The starting design is a nanobody that sits against a largely helical surface of a STAS domain-containing protein from Planctomycetaceae, using both its CDR loops and its framework.

Target: MYSCNKQGAISIIEGTDALALDYLEEIGGLFDECLNSGQPKIVFSFKNTPLVDSAGLEWLLDALEKCLISGGNLKLAAPNPLCEDILRITGFLSRFEVYPDTLSAVGSYTR

Starting design: DVQLQASGGGSVQAGGSLRLSCVASQNLFSFDAMGWYRQVPGSQRERVALISGDKAKSAGSVEGRFTISRDNAKNSIYLQMNNLKPEDSAVYYCRAFNFTIYWGQGTQVTVSS

Folding the sequences together gives this model.
Amino acid sequence: MYSCNKQGAISIIEGTDALALDYLEEIGGLFDECLNSGQPKIVFSFKNTPLVDSAGLEWLLDALEKCLISGGNLKLAAPNPLCEDILRITGFLSRFEVYPDTLSAVGSYTR
Amino acid sequence: DVQLQASGGGSVQAGGSLRLSCVASQNLFSFDAMGWYRQVPGSQRERVALISGDKAKSAGSVEGRFTISRDNAKNSIYLQMNNLKPEDSAVYYCRAFNFTIYWGQGTQVTVSS
């Protein structure tokens, strides 16, 4: 299950399920609501996300492009060790701003 | 170096069917995900179907009507589009992903009432 919470102009997407093919429709719907409401500054929090698969990684790149086109960004927060290792070996740590916790990611938009 | 060639677009009346094909220049095992996207002028591209590993999923906007499939021997993926509606009119693109995104050329689908 995923949800979107707002802190000012920043939208935070997080959930307890894997960032994976079976959940992309739910995650994508929340993401699209943020973009359609004019909030292209988004944090995806891995705080309670146990795993990311190849479909989830593909979605992250697609979502980043959409945010950048709209004048915002997609920043990643709080990956567990497995997710962080996946992001590292796939080269995603160089493509995204990644923060150790959600507050740091949100704070980065105000610096 | 990755090339994707999409085909099978055309004009069809509402309620009809089309099958799109996308041939890759290399075997499909080199990709972690492949899918179909569509775009109407003035809008962002919309994912309509994705296949990754042994799982395939179509977007809710085309639920029950579009099915993605794969033929590894022909280095191809397909989109079977049934019960087409005028709102399905768009340029359709195939896409492959191996941590880099590769786009095919678009193929136009036009559905008339």

Residues are numbered sequentially along each chain, not by an antibody scheme. Every structure and binding outcome here is predicted, and none is measured.

In the binder's CDR3, F97, F99 and I101 cover a mostly hydrophobic patch of target L57, L61, T90 and F92, while binder R95 forms salt bridges with target E58 and D62. Framework residues Y37 and R47 also engage E58. In CDR2, L50, K55 and K57 gather around target L21, with the lysines reaching target D22. Both chains have an arginine at position 95.

## Step 1: position 99

F99→G is predicted to weaken binding, so the starting design remains the running best. The ring of this CDR3 residue lies against target L57 and T90, and its backbone hydrogen-bonds to target R95. The variant cannot be placed reliably, probably because glycine gives up the packing and loosens the loop.

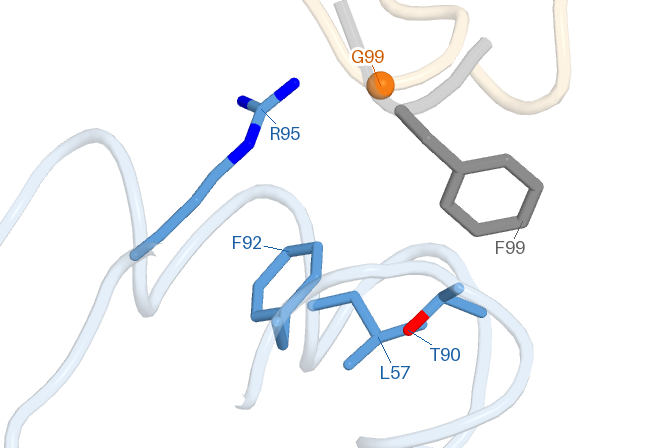
F99→G beside target L57, T90, F92 and R95, with the old side chain in gray, the new residue in orange and the target in blue. Here and below, any dashes link polar atoms that lie close in one sampled model; the discussion ignores those that don't recur across predictions.

## Step 2: positions 32, 57 and 101

With D32→Q/K57→S/I101→W, computed binding drops sharply, and the changes are discarded. Beforehand, binder D32 touches target S54, K57 meets target L21 and the backbone of D22, and I101 rests on target L61. No dependable arrangement emerges afterward. Tryptophan may be too bulky beside L61, but any of the changes could be responsible.

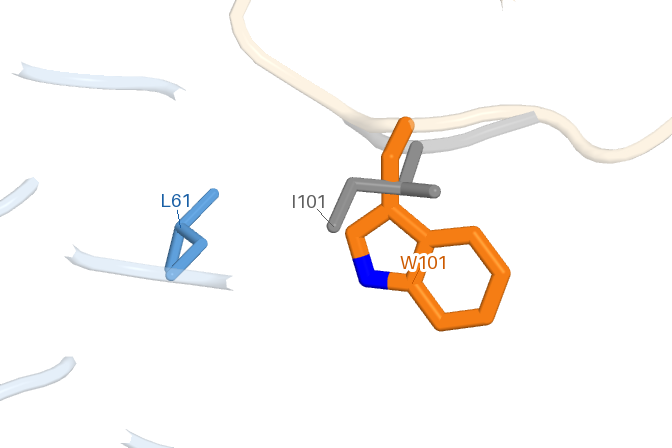
I101→W near target L61, with the variant overlaid on the earlier pose.

## Step 3: positions 52, 55 and 101

S52→L/K55→R/I101→L is predicted to strengthen binding and becomes the running best. In CDR2, S52 only grazes target L21, S54 and A55, whereas leucine settles against them. Binder R55 keeps the lysine's contact with L21 and its salt bridge to target D22, and L101 stays on target L61. Elsewhere, binder Q44 gains target L35 while binder L50 loses A55. Fuller packing at 52 is a plausible cause, although this step does not isolate it.

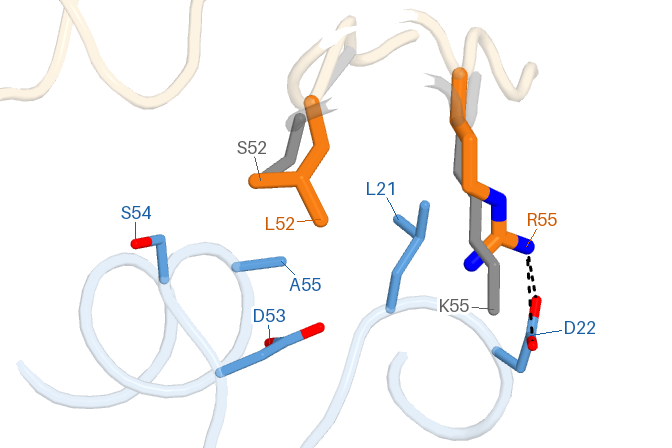
S52→L/K55→R with target L21, D22, D53, S54 and A55.

## Step 4: position 29

F29→S greatly weakens predicted binding and is not kept. This CDR1 phenylalanine has no consistent contact with the target, so contacts do not explain why the variant lacks a clear placement. The ring may support the nanobody's own loop structure.

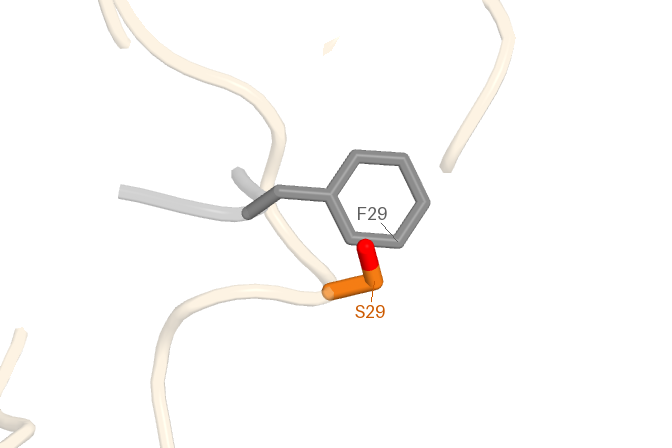
F29→S, with no target residue near enough to draw.

## Step 5: position 95

R95→E in the binder sends computed binding far down, and arginine stays. It lies against target E58 and D62 and forms salt bridges with them. Glutamate would bring a negative charge to this acidic site, and the likely repulsion may be why the modelled complex becomes uncertain.

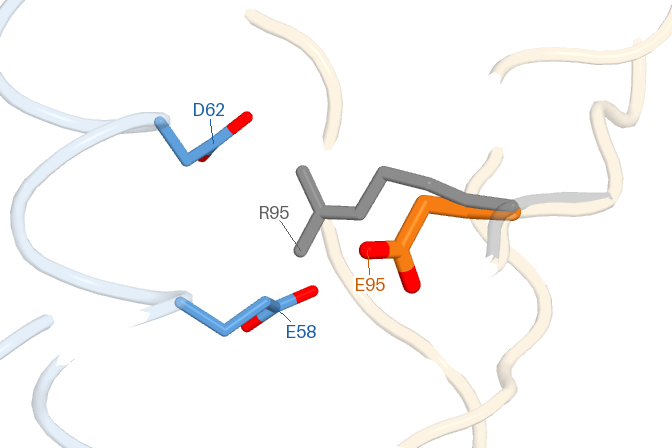
Binder R95→E by target E58 and D62, superimposed on the earlier pose.

## Step 6: positions 50, 55 and 101

L50→K/R55→F/L101→Y is predicted to weaken binding severely and is set aside. The variant has no trustworthy placement, which leaves only the old contacts to reason from. Lysine adds charge where binder L50 skims target L21, A55 and E58, phenylalanine cannot replace the salt bridge from R55 to target D22, and tyrosine adds bulk at target L61. Their effects cannot be separated here.

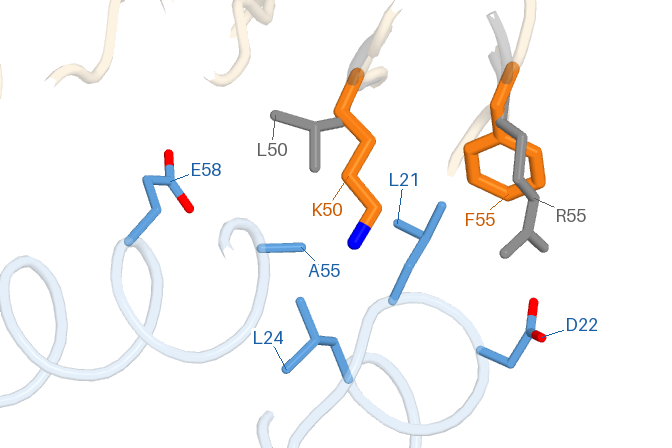
L50→K/R55→F near target L21, D22, A55 and E58, overlaid on the earlier pose.

## Step 7: position 57

K57→W leaves computed binding about the same, and the running best keeps lysine. Both side chains lie against target L21. Tryptophan gives up the hydrogen bond to the backbone of target D22 but gains contact with target E25, so loss and gain may cancel at this CDR2 position.

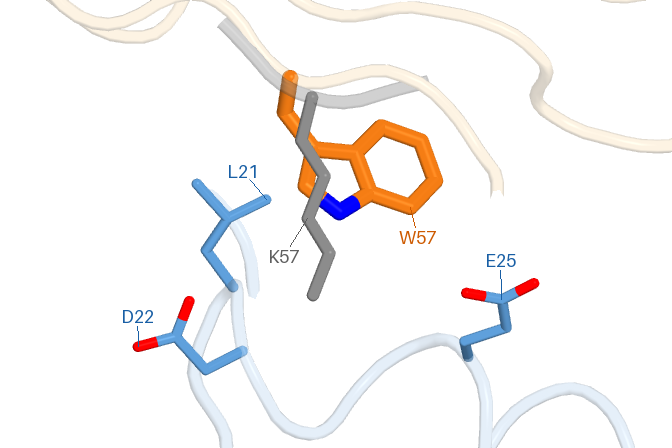
K57→W with target L21, D22 and E25.

## Step 8: position 52

After L52→D, computed binding goes down, so leucine is retained. Its packing against target L21, S54 and A55 disappears, and the new carboxylate sits near the like charge of target D53. Binder R55 gains a salt bridge to D53, and binder L50 closes on L21 and A55, but these gains apparently do not cover the cost.

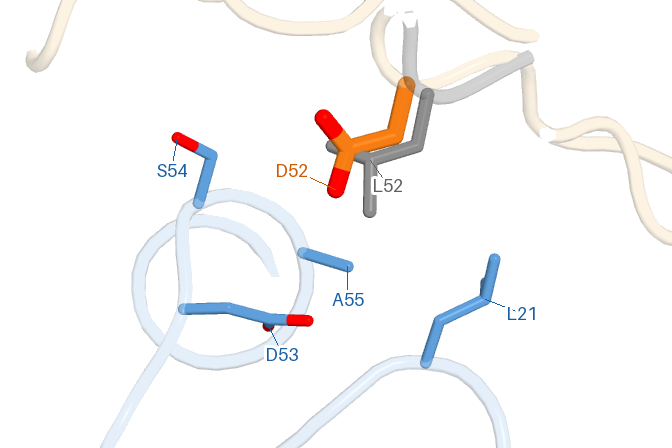
L52→D among target L21, D53, S54 and A55.

## Step 9: position 95

Binder R95→L is predicted to weaken binding greatly and is dropped. Leucine cannot form the salt bridges to target E58 and D62, and the nanobody finds no well-defined position. Since a neutral side chain also fares badly, repulsion alone probably does not explain step 5. The positive charge itself appears to matter.

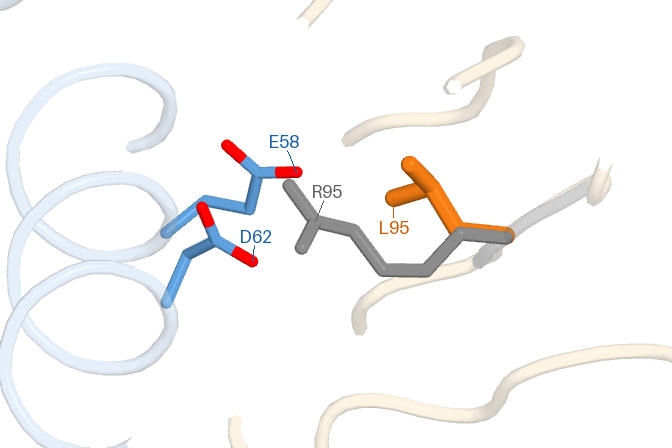
Binder R95→L beside target E58 and D62, placed on the earlier pose.

## Step 10: position 101

L101→K brings a steep fall in computed binding and is not carried forward. This CDR3 leucine makes a hydrophobic contact with target L61, and with lysine the complex is no longer predicted with confidence. Although the acidic target residues E58 and D62 are nearby, the position seems to need a nonpolar side chain.

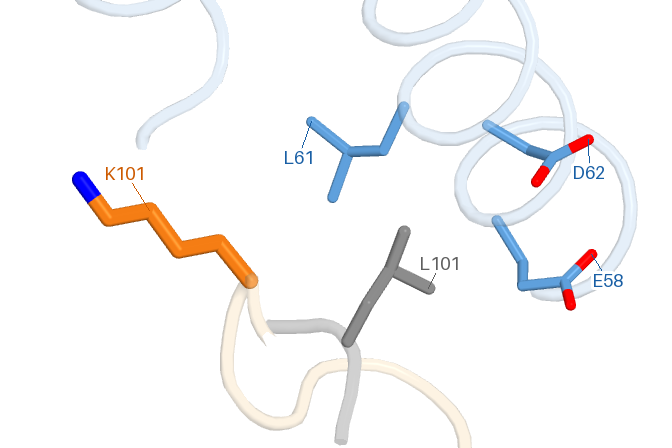
L101→K with target E58, L61 and D62, overlaid on the earlier pose.

## Step 11: position 97

With F97→N, predicted binding is much weaker, and phenylalanine stays. In the running best, this CDR3 ring nestles among target S54, L57, E58 and F92. Small, polar asparagine probably cannot cover that surface, and the variant has no reliable binding geometry.

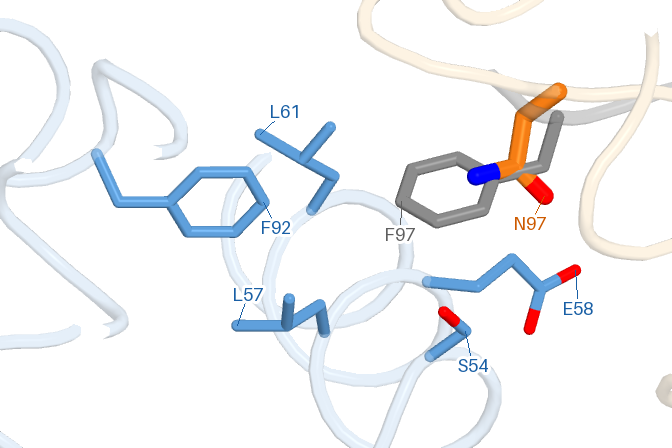
F97→N among target S54, L57, E58, L61 and F92, shown on the earlier pose.

## Step 12: position 101

L101→Y on its own is predicted to weaken binding sharply and is rejected. Leucine's fit against target L61 gives way to an uncertain complex, so this change could have sufficed for the result of step 6. Taken with lysine and, less directly, tryptophan, it suggests a site suited to compact aliphatic residues such as leucine and isoleucine.

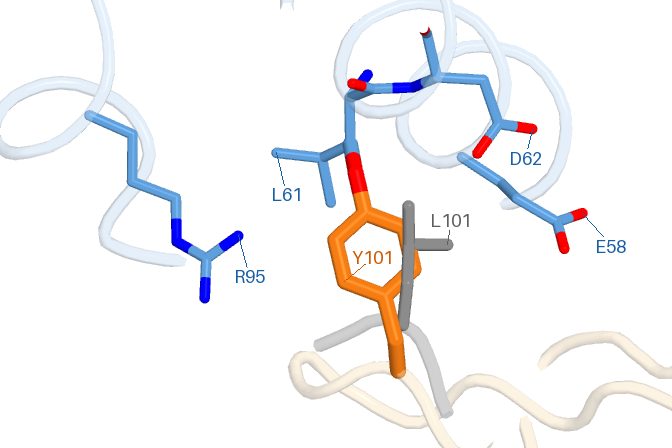
L101→Y near target E58, L61, D62 and R95.

## Step 13: position 33

With A33→T, computed binding goes up, giving a new running best. The CDR1 alanine makes no lasting contact, whereas threonine lies against target S54 and A55 and hydrogen-bonds to target E58. Its methyl and hydroxyl groups seem well matched to this partly polar spot.

The surroundings adjust as well. Binder L50 regains A55, while binder Q44 leaves target L35, L52 leaves S54, and framework R47 loses its salt bridge to E58.

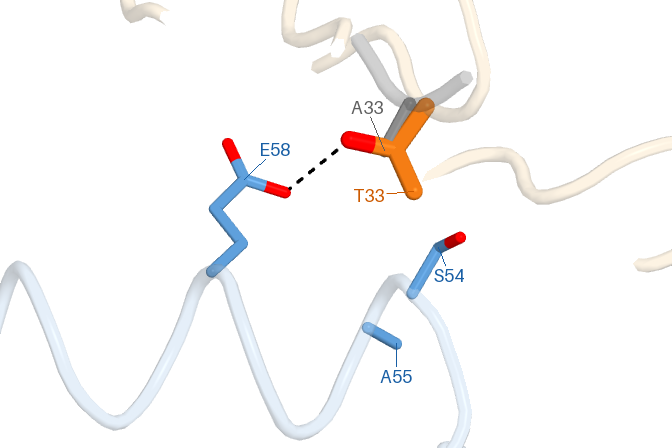
A33→T with target S54, A55 and E58.

## Step 14: positions 50, 59 and 99

L50→Y/A59→G/F99→L is predicted to weaken binding, and none of the changes is kept. Binder Y50 loses target A55 and only brushes target L21, while G59 loses a faint contact with target E25. Binder L99 retains target T90 and the backbone hydrogen bond to target R95, but no longer reaches target L57.

Among other shifts, binder D32 gains a hydrogen bond to target S54, binder T33 and F97 come away from S54, and binder K57 loses a salt bridge to target D22. The cost cannot be assigned to one change.

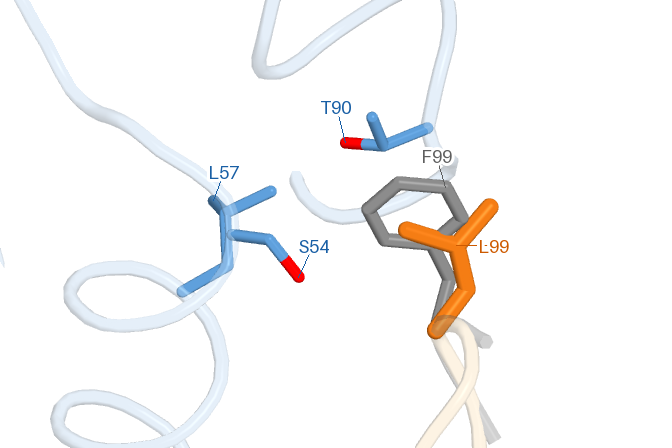
F99→L beside target S54, L57 and T90.

## Step 15: position 95

Binder R95→K makes little difference to computed binding, so the running best is unchanged. Lysine preserves the contact with target E58 and the salt bridges to E58 and D62, and framework Y37 gains a hydrogen bond to D62. Alongside glutamate and leucine, this suggests that a long, positively charged side chain is what counts.

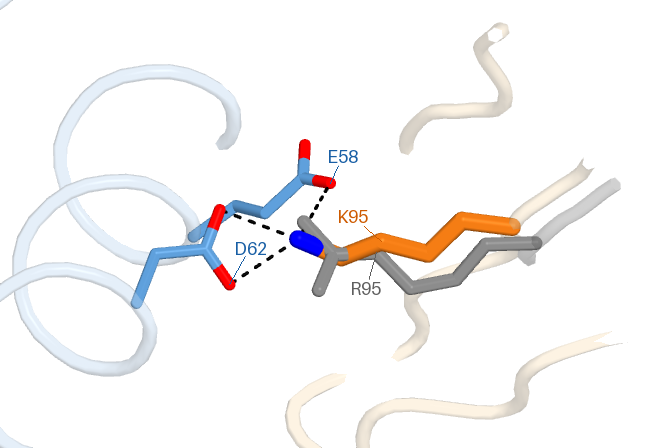
Binder R95→K with target E58 and D62.

## Step 16: position 52

L52→K lowers computed binding and is discarded. Lysine lies against target D53 in place of L21, without forming a salt bridge, and binder T33 and L50 lose target S54 and A55 respectively. With either charge faring worse than leucine, hydrophobic contact with L21 looks like this position's main contribution.

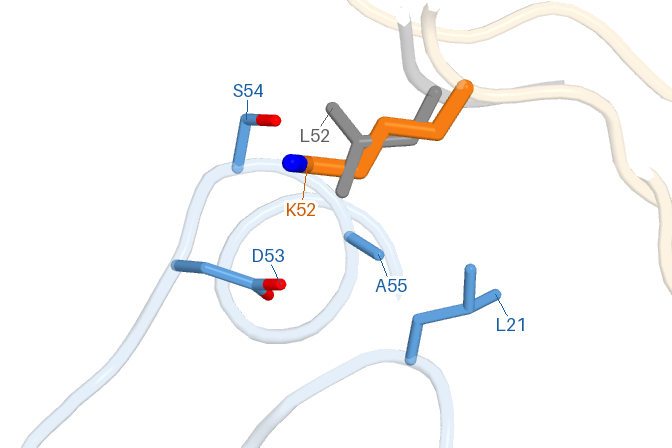
L52→K near target L21, D53, S54 and A55.

## Step 17: position 97

F97→L is predicted to weaken binding by a wide margin, and the ring is retained. Phenylalanine here spans target S54, L57, E58, L61 and F92, while the leucine variant cannot be positioned with any certainty. As with asparagine, the size and flat shape of the ring are lost, and hydrophobicity alone appears insufficient.

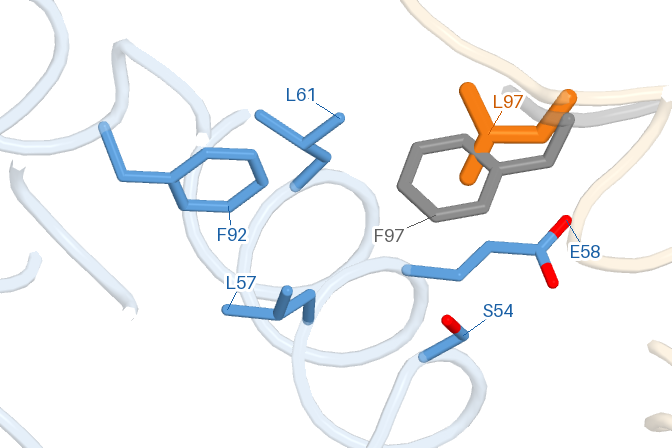
F97→L among target S54, L57, E58, L61 and F92, superimposed on the earlier pose.

## Step 18: position 100

T100→I raises computed binding and joins the running best. Both the old and the new CDR3 residue only graze target R95. Elsewhere, framework Y37 gains a hydrogen bond to target D62, and binder L50 loses target A55. The same hydrogen bond appears in step 15 without benefit, so the contacts do not readily explain the gain.

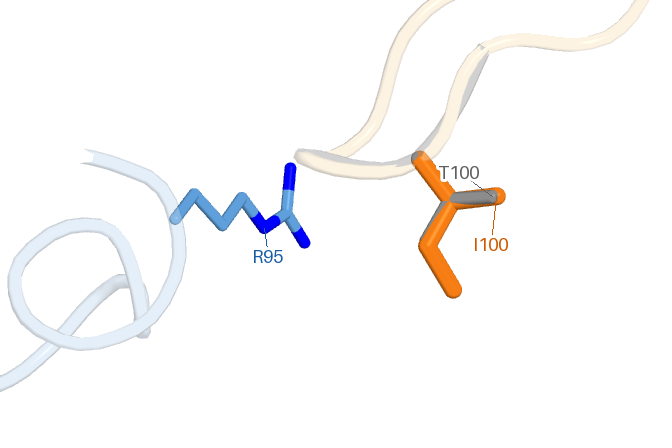
T100→I beside target R95.

## Step 19: position 99

When F99→G is made in the present running best, computed binding goes down, as in step 1, and phenylalanine stays. This time the variant can be placed. Its backbone hydrogen bond to target R95 survives, and framework R45 gains a backbone hydrogen bond to target K66. Packing against target L57 and T90 is lost, which points to a contribution from the ring itself.

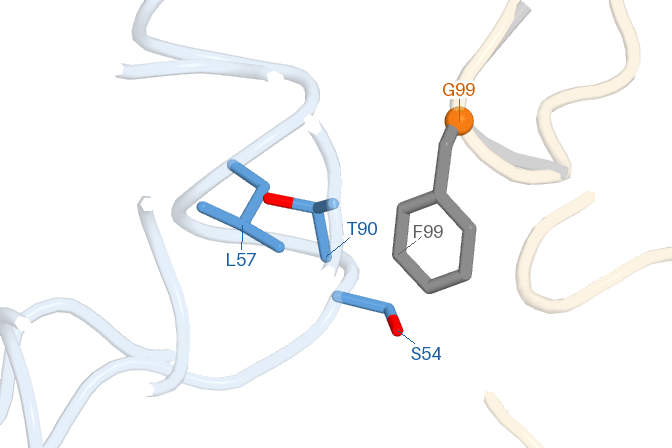
F99→G with target S54, L57 and T90.

The best design overall is that of step 18, which carries A33→T/S52→L/K55→R/T100→I/I101→L. It is predicted to bind far more strongly than the starting design, and its interface is modelled with confidence.

Final design: DVQLQASGGGSVQAGGSLRLSCVASQNLFSFDTMGWYRQVPGSQRERVALILGDRAKSAGSVEGRFTISRDNAKNSIYLQMNNLKPEDSAVYYCRAFNFILYWGQGTQVTVSS

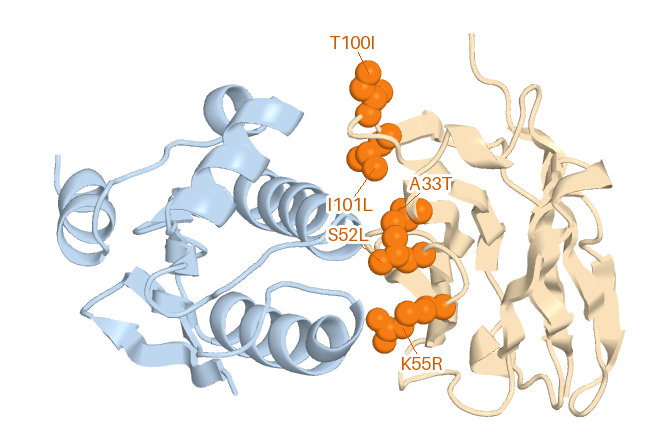
The whole final complex, with the target pale blue, the binder pale orange and the side chains that differ from the start as orange spheres.

Against this target, the predictions favor a CDR3 that combines positive charge with closely fitted hydrophobic residues. Binder position 95 needs arginine or lysine for target E58 and D62. Phenylalanine is preferred at 97, over target L57, L61 and F92, and at 99, against target L57 and T90. Position 101 suits leucine or isoleucine beside L61.

Around this core, the predictions favor threonine at binder position 33 to reach target E58, and leucine at 52 to cover target L21. A basic residue at 55 pairs with target D22, though its contribution is never isolated, and binder position 57 accepts lysine or tryptophan. Binder F29 and I100 are also favored, for reasons the contacts do not show. The changes to avoid are removing the positive charge at 95, adding either charge at 52, placing a charged or bulky aromatic residue at 101, and giving up the rings at 29, 97 or 99.